# Reshaping a nanobody against a ParE-like toxin domain

The starting design was a nanobody (VHH) modelled against a Bacillota protein containing a ParE-like toxin domain, from a type II toxin-antitoxin system. All structures and binding outcomes here were computed, not measured.

Target sequence: MYELVVLNSAAKQLSKFDKPVRNKIIAVLGEIAANPFIGDRLKGDLATLYSYHLKAAGVEYRIAYQIKEQEVVVIVM

Starting nanobody: EVQLVESGGGLVQPGGSLTLSCAASGFTVSNYSNAWYRQAPGKKRELVAGITLLGHIGYMDSVKGRFTISRDNAKNSVYLQMNSLRAEDTAVYYCATKRSTSTSRFEVWGQGTLVTVSS

Predicted structure:
């Protein structure tokens, strides 16, 4: 299981979501920490990044993250 | 007593196939995340494939399309089907079962099973 690291800017974004959406995103972050390969590897210049797509409250969200050794570094969109 | 026991490793030619098995005792595999890791000599252990607590499956890029993780709840076992094997797949393969909460951490590893891909 990877250690989850949420950058300060991503943490601020997370705190601004409504509680039901925030809770779903937090649950998905736990899934990514358990297996970061459930997201999709981006192509081209962004090939060091992964994106996980989820839907909450009828809205599409994407979580951008990097895998660094035994850490998942989250860049929330 | 909790235990994971891997089996199915061996010597295989490039392009061949193997099925690894991971039998669990003392706990129910479906209540946890399950994963296969591998470690080649002189290298760090790396995640190969896993099933998350919510049932999502992910594979490292180099094995996608060749390896398939599955779980048989009736047999309380986790499997890794490995097809189109390559020399770089040579490693000791470990199964692991994990779940962490704010108040507890569950982590069990098997002993490992050696897979050698050689002509």
């Amino acid at each position: 299981m990877y250690e989850l690291v949420v950058l300060n800017s991503a943490a601020k974004q997370l705190s601004k979501f409504d509680k039901p959406v925030r809770n779903k995103i937090i649950a998905v972050l736990g899934e990514i920490a358990a297996n970061p390969f459930i997201g999709d590897r981006l192509k081209g210049d962004l090939a060091t990044l992964y994106s996980y797509h989820l839907k909450a409250a009828g809205v599409e969200y994407r979580i951008a993250y990097q895998i660094k050794e035994q850490e998942v570094v989250v860049i929330v969109m | 007593e909790v235990q994971l026991v891997e089996s199915g490793g061996g010597l295989v030619q490039p392009g061949g196939s193997l099925t690894l098995s991971c039998a669990a005792s003392g706990f129910t595999v479906s209540n946890y995340s399950n994963a296969w890791y591998r470690q080649a000599p002189g290298k760090k252990r790396e995640l190969v494939a896993g099933i998350t607590l919510l049932g999502h499956i992910g594979y490292m890029d180099s094995v996608k399309g060749r390896f398939t993780i599955s779980r048989d709840n009736a047999k309380n076992s986790v499997y890794l089907q490995m097809n189109s094997l390559r020399a770089e797949d040579t490693a000791v393969y470990y199964c692991a079962t994990k779940r962490s909460t704010s108040t507890s951490r569950f982590e069990v590893w098997g002993q490992g099973t050696l897979v050698t891909v050689s002509s």

Numbering runs sequentially along each chain and follows no antibody scheme. The nanobody met the target largely through CDR2. Its T52, H56 and L54 backbone hydrogen-bonded to target E31, while G50 and G58 made backbone hydrogen bonds to target N35. Binder T52 and H56 also rested against target I38, and H56 hydrogen-bonded to target Y52. From the framework, L47 lay against target N35 and F37, and M60 against that same phenylalanine. Binder K44 and D61 formed salt bridges with target E69 and R41, respectively.

## 1. G50T+I57F

The first design changed two CDR2 residues, G50T+I57F, and was predicted to bind much more weakly than the start. Binder G50 had bonded to target N35, whereas I57 only grazed target I38. The variant could not be placed reliably. Threonine may have crowded the glycine's close approach, but the two changes were not separated.

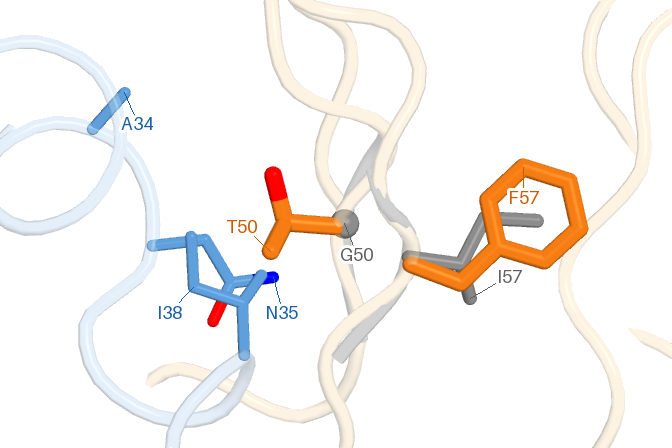
G50T+I57F overlaid on the earlier pose near target A34, N35 and I38, with old side chains gray, new ones orange and target residues blue. These views use one predicted model apiece and draw its polar contacts as dashes; the text counts only contacts that most of the models share.

## 2. T52W

With T52W alone, predicted binding was much weaker. The binder's threonine had hydrogen-bonded to target E31 and fitted against E31 and I38. No dependable pose emerged with tryptophan, probably because its ring was too large for that space. The start remained the working design.

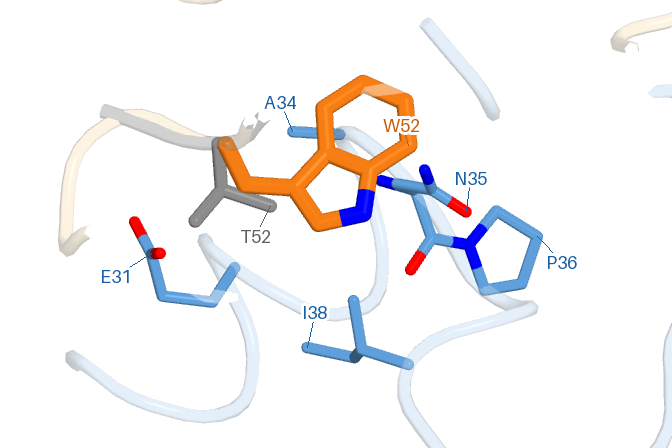
T52W overlaid on the earlier pose, among target E31, A34, N35, P36 and I38.

## 3. K98F

K98F, in CDR3, was predicted to bind more tightly. The lysine had hardly reached target M1, while phenylalanine settled against both M1 and A34. These target side chains are nonpolar, so a ring plausibly suited them better than a flexible, charged residue. This became the working design.

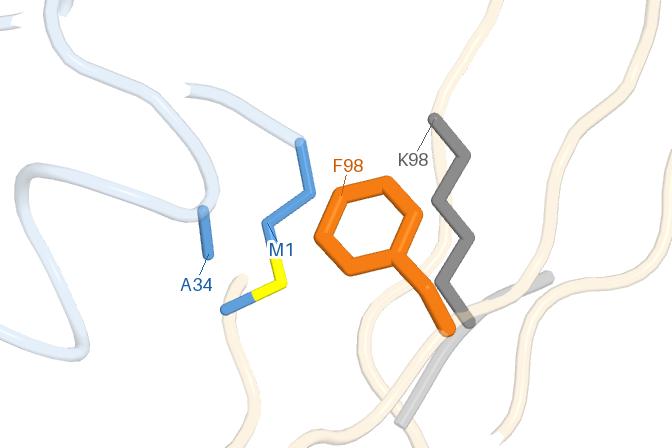
K98F beside target M1 and A34.

## 4. L54H+Y59K

Predicted binding weakened with L54H+Y59K in CDR2. Binder H54 kept leucine's backbone bond and packing with target E31 and added another hydrogen bond to it. Binder position 59 only brushed target F37, before and after. The contacts did not explain the loss, and neither change was kept.

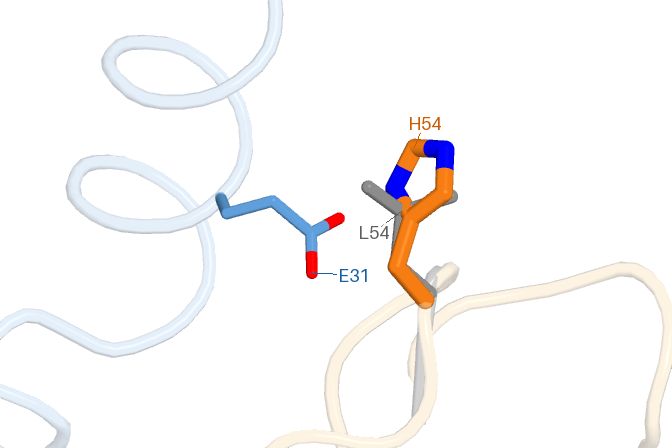
L54H next to target E31.

## 5. H56I

H56I left predicted binding about the same. Isoleucine gave up the histidine's hydrogen bond to target E31 but stayed against target I38. That suggested the bond was dispensable, or that nonpolar contact made up for it. The working design kept H56.

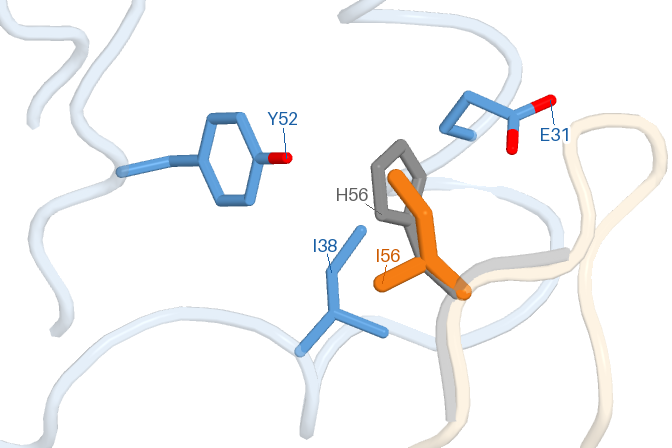
H56I with target E31, I38 and Y52.

## 6. S33D+F98R

The design carrying S33D+F98R was predicted to bind much more weakly and was dropped. In CDR1, aspartate made fuller contact with target A34 than serine had, but brought a negative charge close to target E31. Binder R98 held on to target M1 and lost A34. Charge repulsion and loss of the ring could both have contributed.

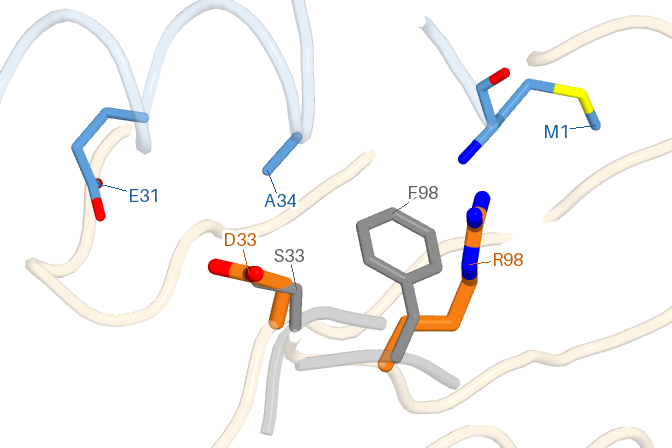
S33D+F98R near target M1, E31 and A34.

## 7. H56L+Y59F

For H56L+Y59F, predicted binding was stronger. Binder L56 lost the hydrogen bond to target E31 but lay against both I38 and Y52 of the target, while binder T52 lost its contact with I38. Binder F59 skimmed target F37, as tyrosine had. Leucine's shape may have reached a ring that isoleucine missed, though its effect was not isolated from Y59F. Both changes joined K98F in the working design.

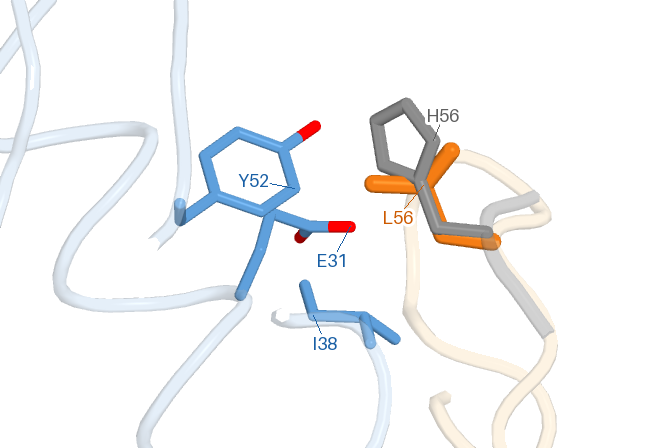
H56L alongside target E31, I38 and Y52.

## 8. I57F+F59I

I57F+F59I made predicted binding much weaker and was discarded. Binder I57 and F59 had made only glancing contact with target I38 and F37, respectively, yet the variant had no reliable placement. Both designs containing I57F fared badly, perhaps through a change in CDR2 shape, but each carried a second change.

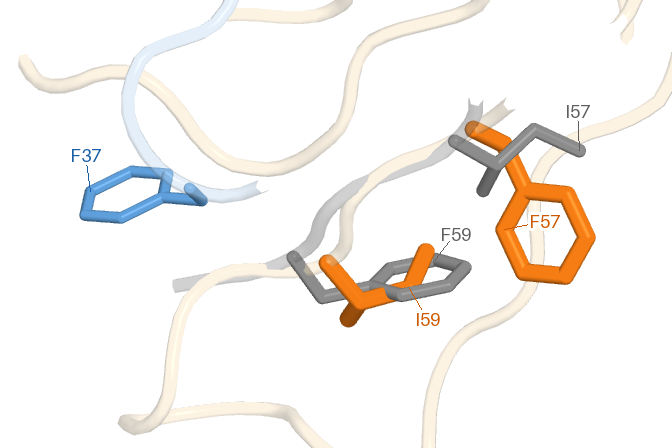
I57F+F59I overlaid on the earlier pose beside target F37.

## 9. G58T

The single change G58T was predicted to bind much more weakly. Binder G58 had made a backbone bond to target N35, and with threonine the complex could not be modelled with confidence. Glycine permits close approaches and unusual backbone angles, and either might have been needed here. The working design retained it.

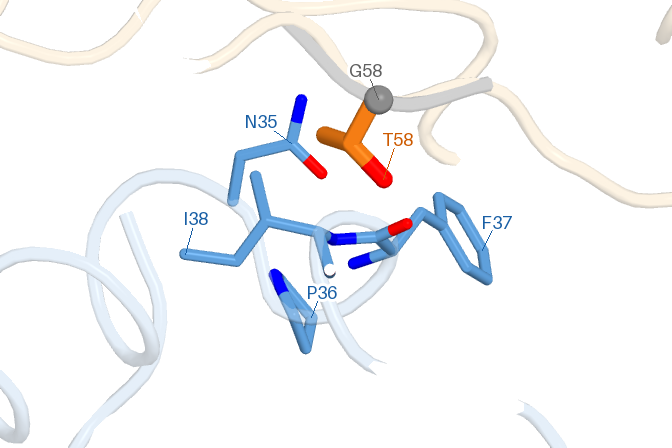
G58T overlaid on the earlier pose against target N35, P36, F37 and I38.

## 10. S33Q

S33Q gave weaker predicted binding, so serine stayed. Glutamine rested against target A34, which the binder's serine had scarcely reached, so the contacts alone did not account for the result. Confining a longer polar side chain beside a nonpolar one may have cost more than it gained.

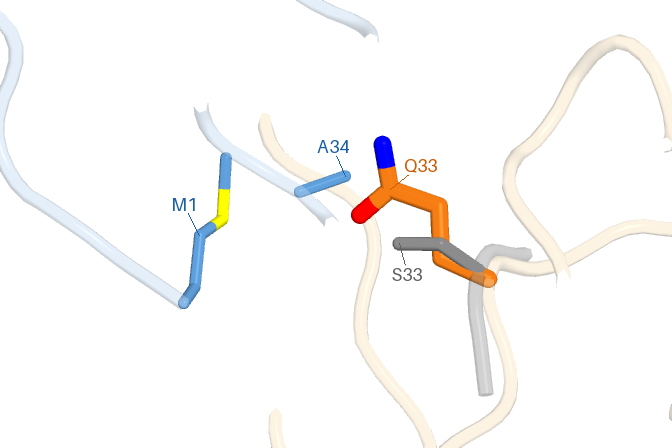
S33Q near target M1 and A34.

## 11. G58I

With G58I, the nanobody was predicted to bind much more weakly. The glycine's backbone bond to target N35 gave way to an uncertain pose. Polar threonine and nonpolar isoleucine had now fared alike, which pointed to size or backbone geometry as the difficulty. The change was not kept.

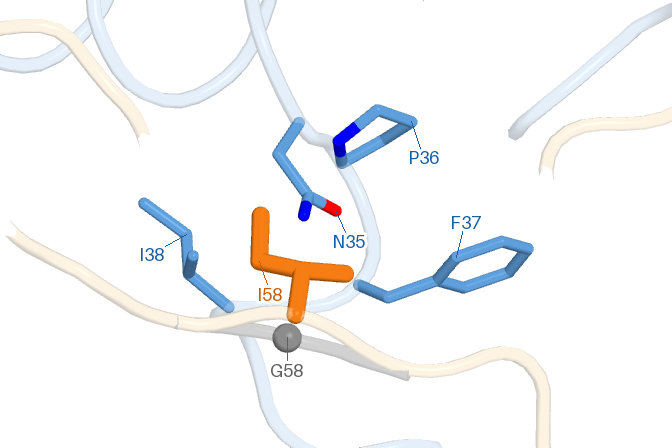
G58I overlaid on the earlier pose, with target N35, P36, F37 and I38.

## 12. I51T+G58S

Predicted binding was far weaker for I51T+G58S, and the working design stood. Binder I51 had no consistent target contact, G58 had bonded to target N35, and the variant found no convincing placement. Even serine may have been too much at position 58, although I51T could also have disturbed the nanobody's own packing.

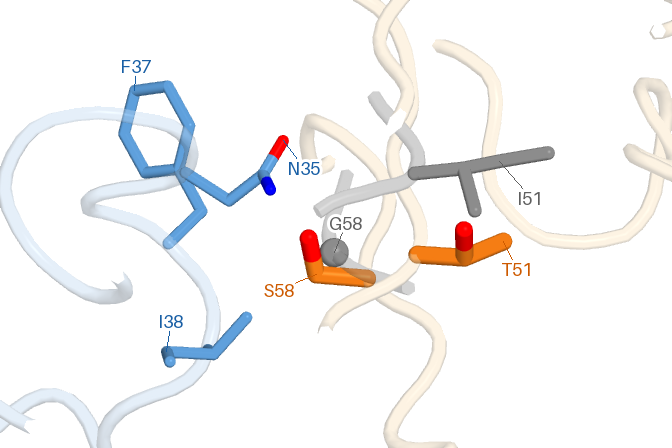
I51T+G58S near target N35, F37 and I38.

## 13. F98W+R105Y

The CDR3 pair F98W+R105Y was predicted to bind more weakly and was set aside. In the working design, F98 now lay against target M1 only. Tryptophan reached target A34 as well, but binder S100 lost its contact with M1. Binder R105 had been marginally in touch with target E3, and tyrosine found no lasting partner. Either loss might have outweighed the larger ring's added contact.

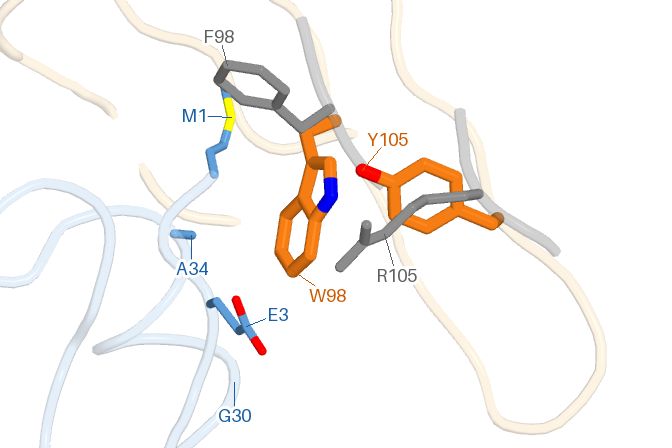
F98W+R105Y with target M1, E3, G30 and A34.

## 14. F98P+S100I

F98P+S100I led to much weaker predicted binding. Binder P98 still met target M1, but I100 barely reached that methionine, against which serine had rested. Proline restricts the backbone and lacks an amide hydrogen, so it may have distorted CDR3, though its share of the loss was unknown. Neither change went forward.

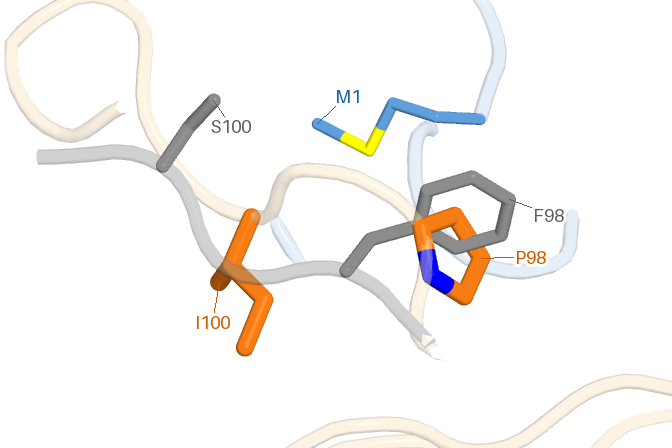
F98P+S100I around target M1.

## 15. F98Y+S100R

With F98Y+S100R, the nanobody was predicted to bind more tightly. Binder Y98 covered target M1 and A34 and hydrogen-bonded to the A34 backbone. Binder R100 kept the contact with M1 and added a salt bridge to target E3. Each thus gained a polar partner without giving up packing, and either or both could have supplied the improvement. The pair entered the working design.

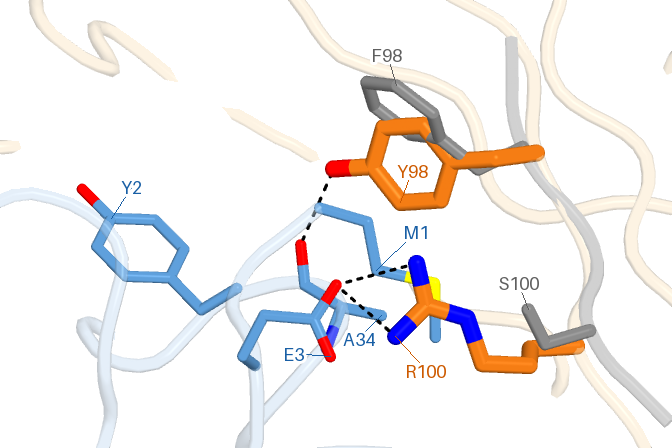
F98Y+S100R with target M1, Y2, E3 and A34.

## 16. L53R+E107P

Predicted binding became much weaker with L53R+E107P, which was not retained. Binder position 53 stayed at the fringe of target E31, and position 107 lost its faint contact with target M1. Elsewhere, binder Y98 gained a hydrogen bond to the M1 backbone, but L47 came away from target Y2 and P36, and T52 from target A34. These scattered effects suggested that the nanobody had shifted on the target.

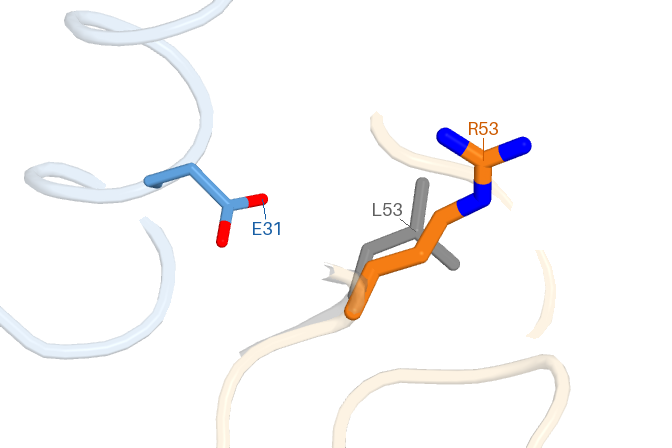
L53R beside target E31.

## 17. G50Q+E107W

G50Q+E107W was predicted to bind far more weakly, leaving the working design unchanged. Binder G50 had bonded to target N35, while E107 only grazed target M1. The new pose was too uncertain to read. Crowding at position 50 would fit both this design and the one with G50T, but neither tested that position alone.

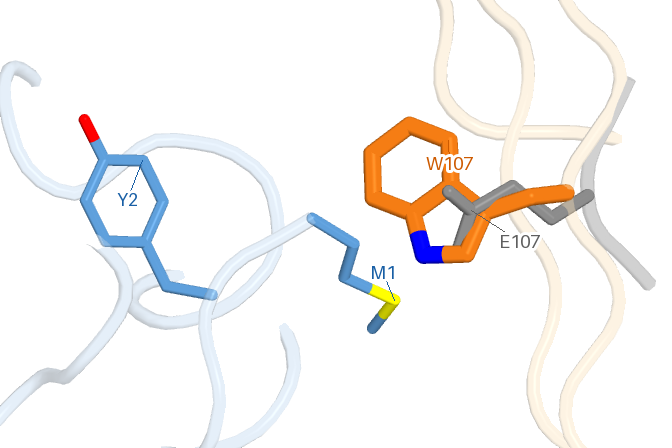
E107W overlaid on the earlier pose near target M1 and Y2.

## 18. T52N+Y98I

For T52N+Y98I, predicted binding was much weaker, and the pair was rejected. Binder T52 had hydrogen-bonded to target E31 and nestled against E31 and A34, while Y98 had engaged target M1 and A34. No trustworthy pose remained. Disturbing two well-fitted residues together was a plausible cause, but their effects could not be told apart.

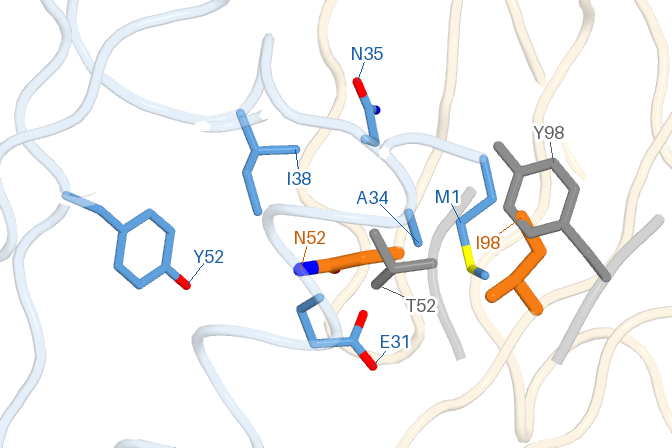
T52N+Y98I among target M1, E31, A34, N35, I38 and Y52.

## The final design

The best was design 15, which differed from the start by H56L+Y59F+K98Y+S100R.

Final nanobody: EVQLVESGGGLVQPGGSLTLSCAASGFTVSNYSNAWYRQAPGKKRELVAGITLLGLIGFMDSVKGRFTISRDNAKNSVYLQMNSLRAEDTAVYYCATYRRTSTSRFEVWGQGTLVTVSS

It was predicted to bind much more tightly than the start, with moderate confidence in the modelled interface.

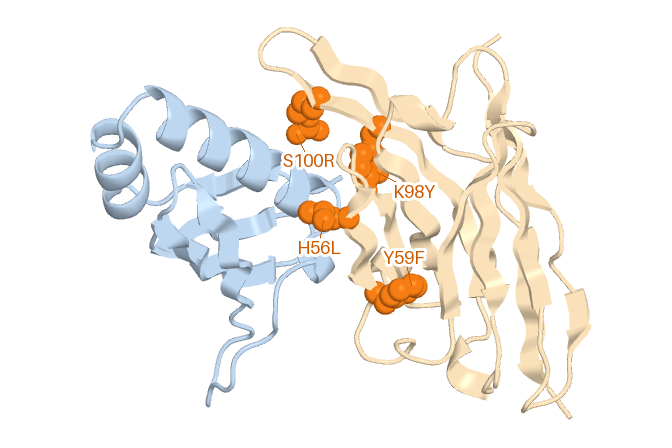
The whole final complex, with the target pale blue, the binder pale orange and side chains that differ from the start as orange spheres.

## What this target wants from a binder

The predictions favored a close-fitting CDR2, with glycines at binder positions 50 and 58 bonding through the backbone to target N35, and a small hydrogen-bonding threonine at 52 joining the L54 backbone at target E31. Single changes supported G58 and T52, whereas the case for G50 rested on pairs. Position 56 accepted a nonpolar side chain against target I38, and leucine, favored together with F59, also reached target Y52.

In CDR3, they favored an aromatic ring at 98 over target M1 and A34. Phenylalanine helped on its own, and the best combination was tyrosine with an arginine at 100 facing target E3. The unvaried framework completed the modelled interface: binder L47 and M60 around target F37, binder Y37 bonded to the target M1 backbone, and binder K44 and D61 paired with target E69 and R41.

The predictions argued against replacing binder G58, adding bulk at 52 or lengthening S33. Less directly, paired changes warned against a negative charge near target E31, proline in CDR3, phenylalanine at 57 and any replacement of G50. An added contact was not enough by itself, since several designs gained one and were still predicted to bind more weakly.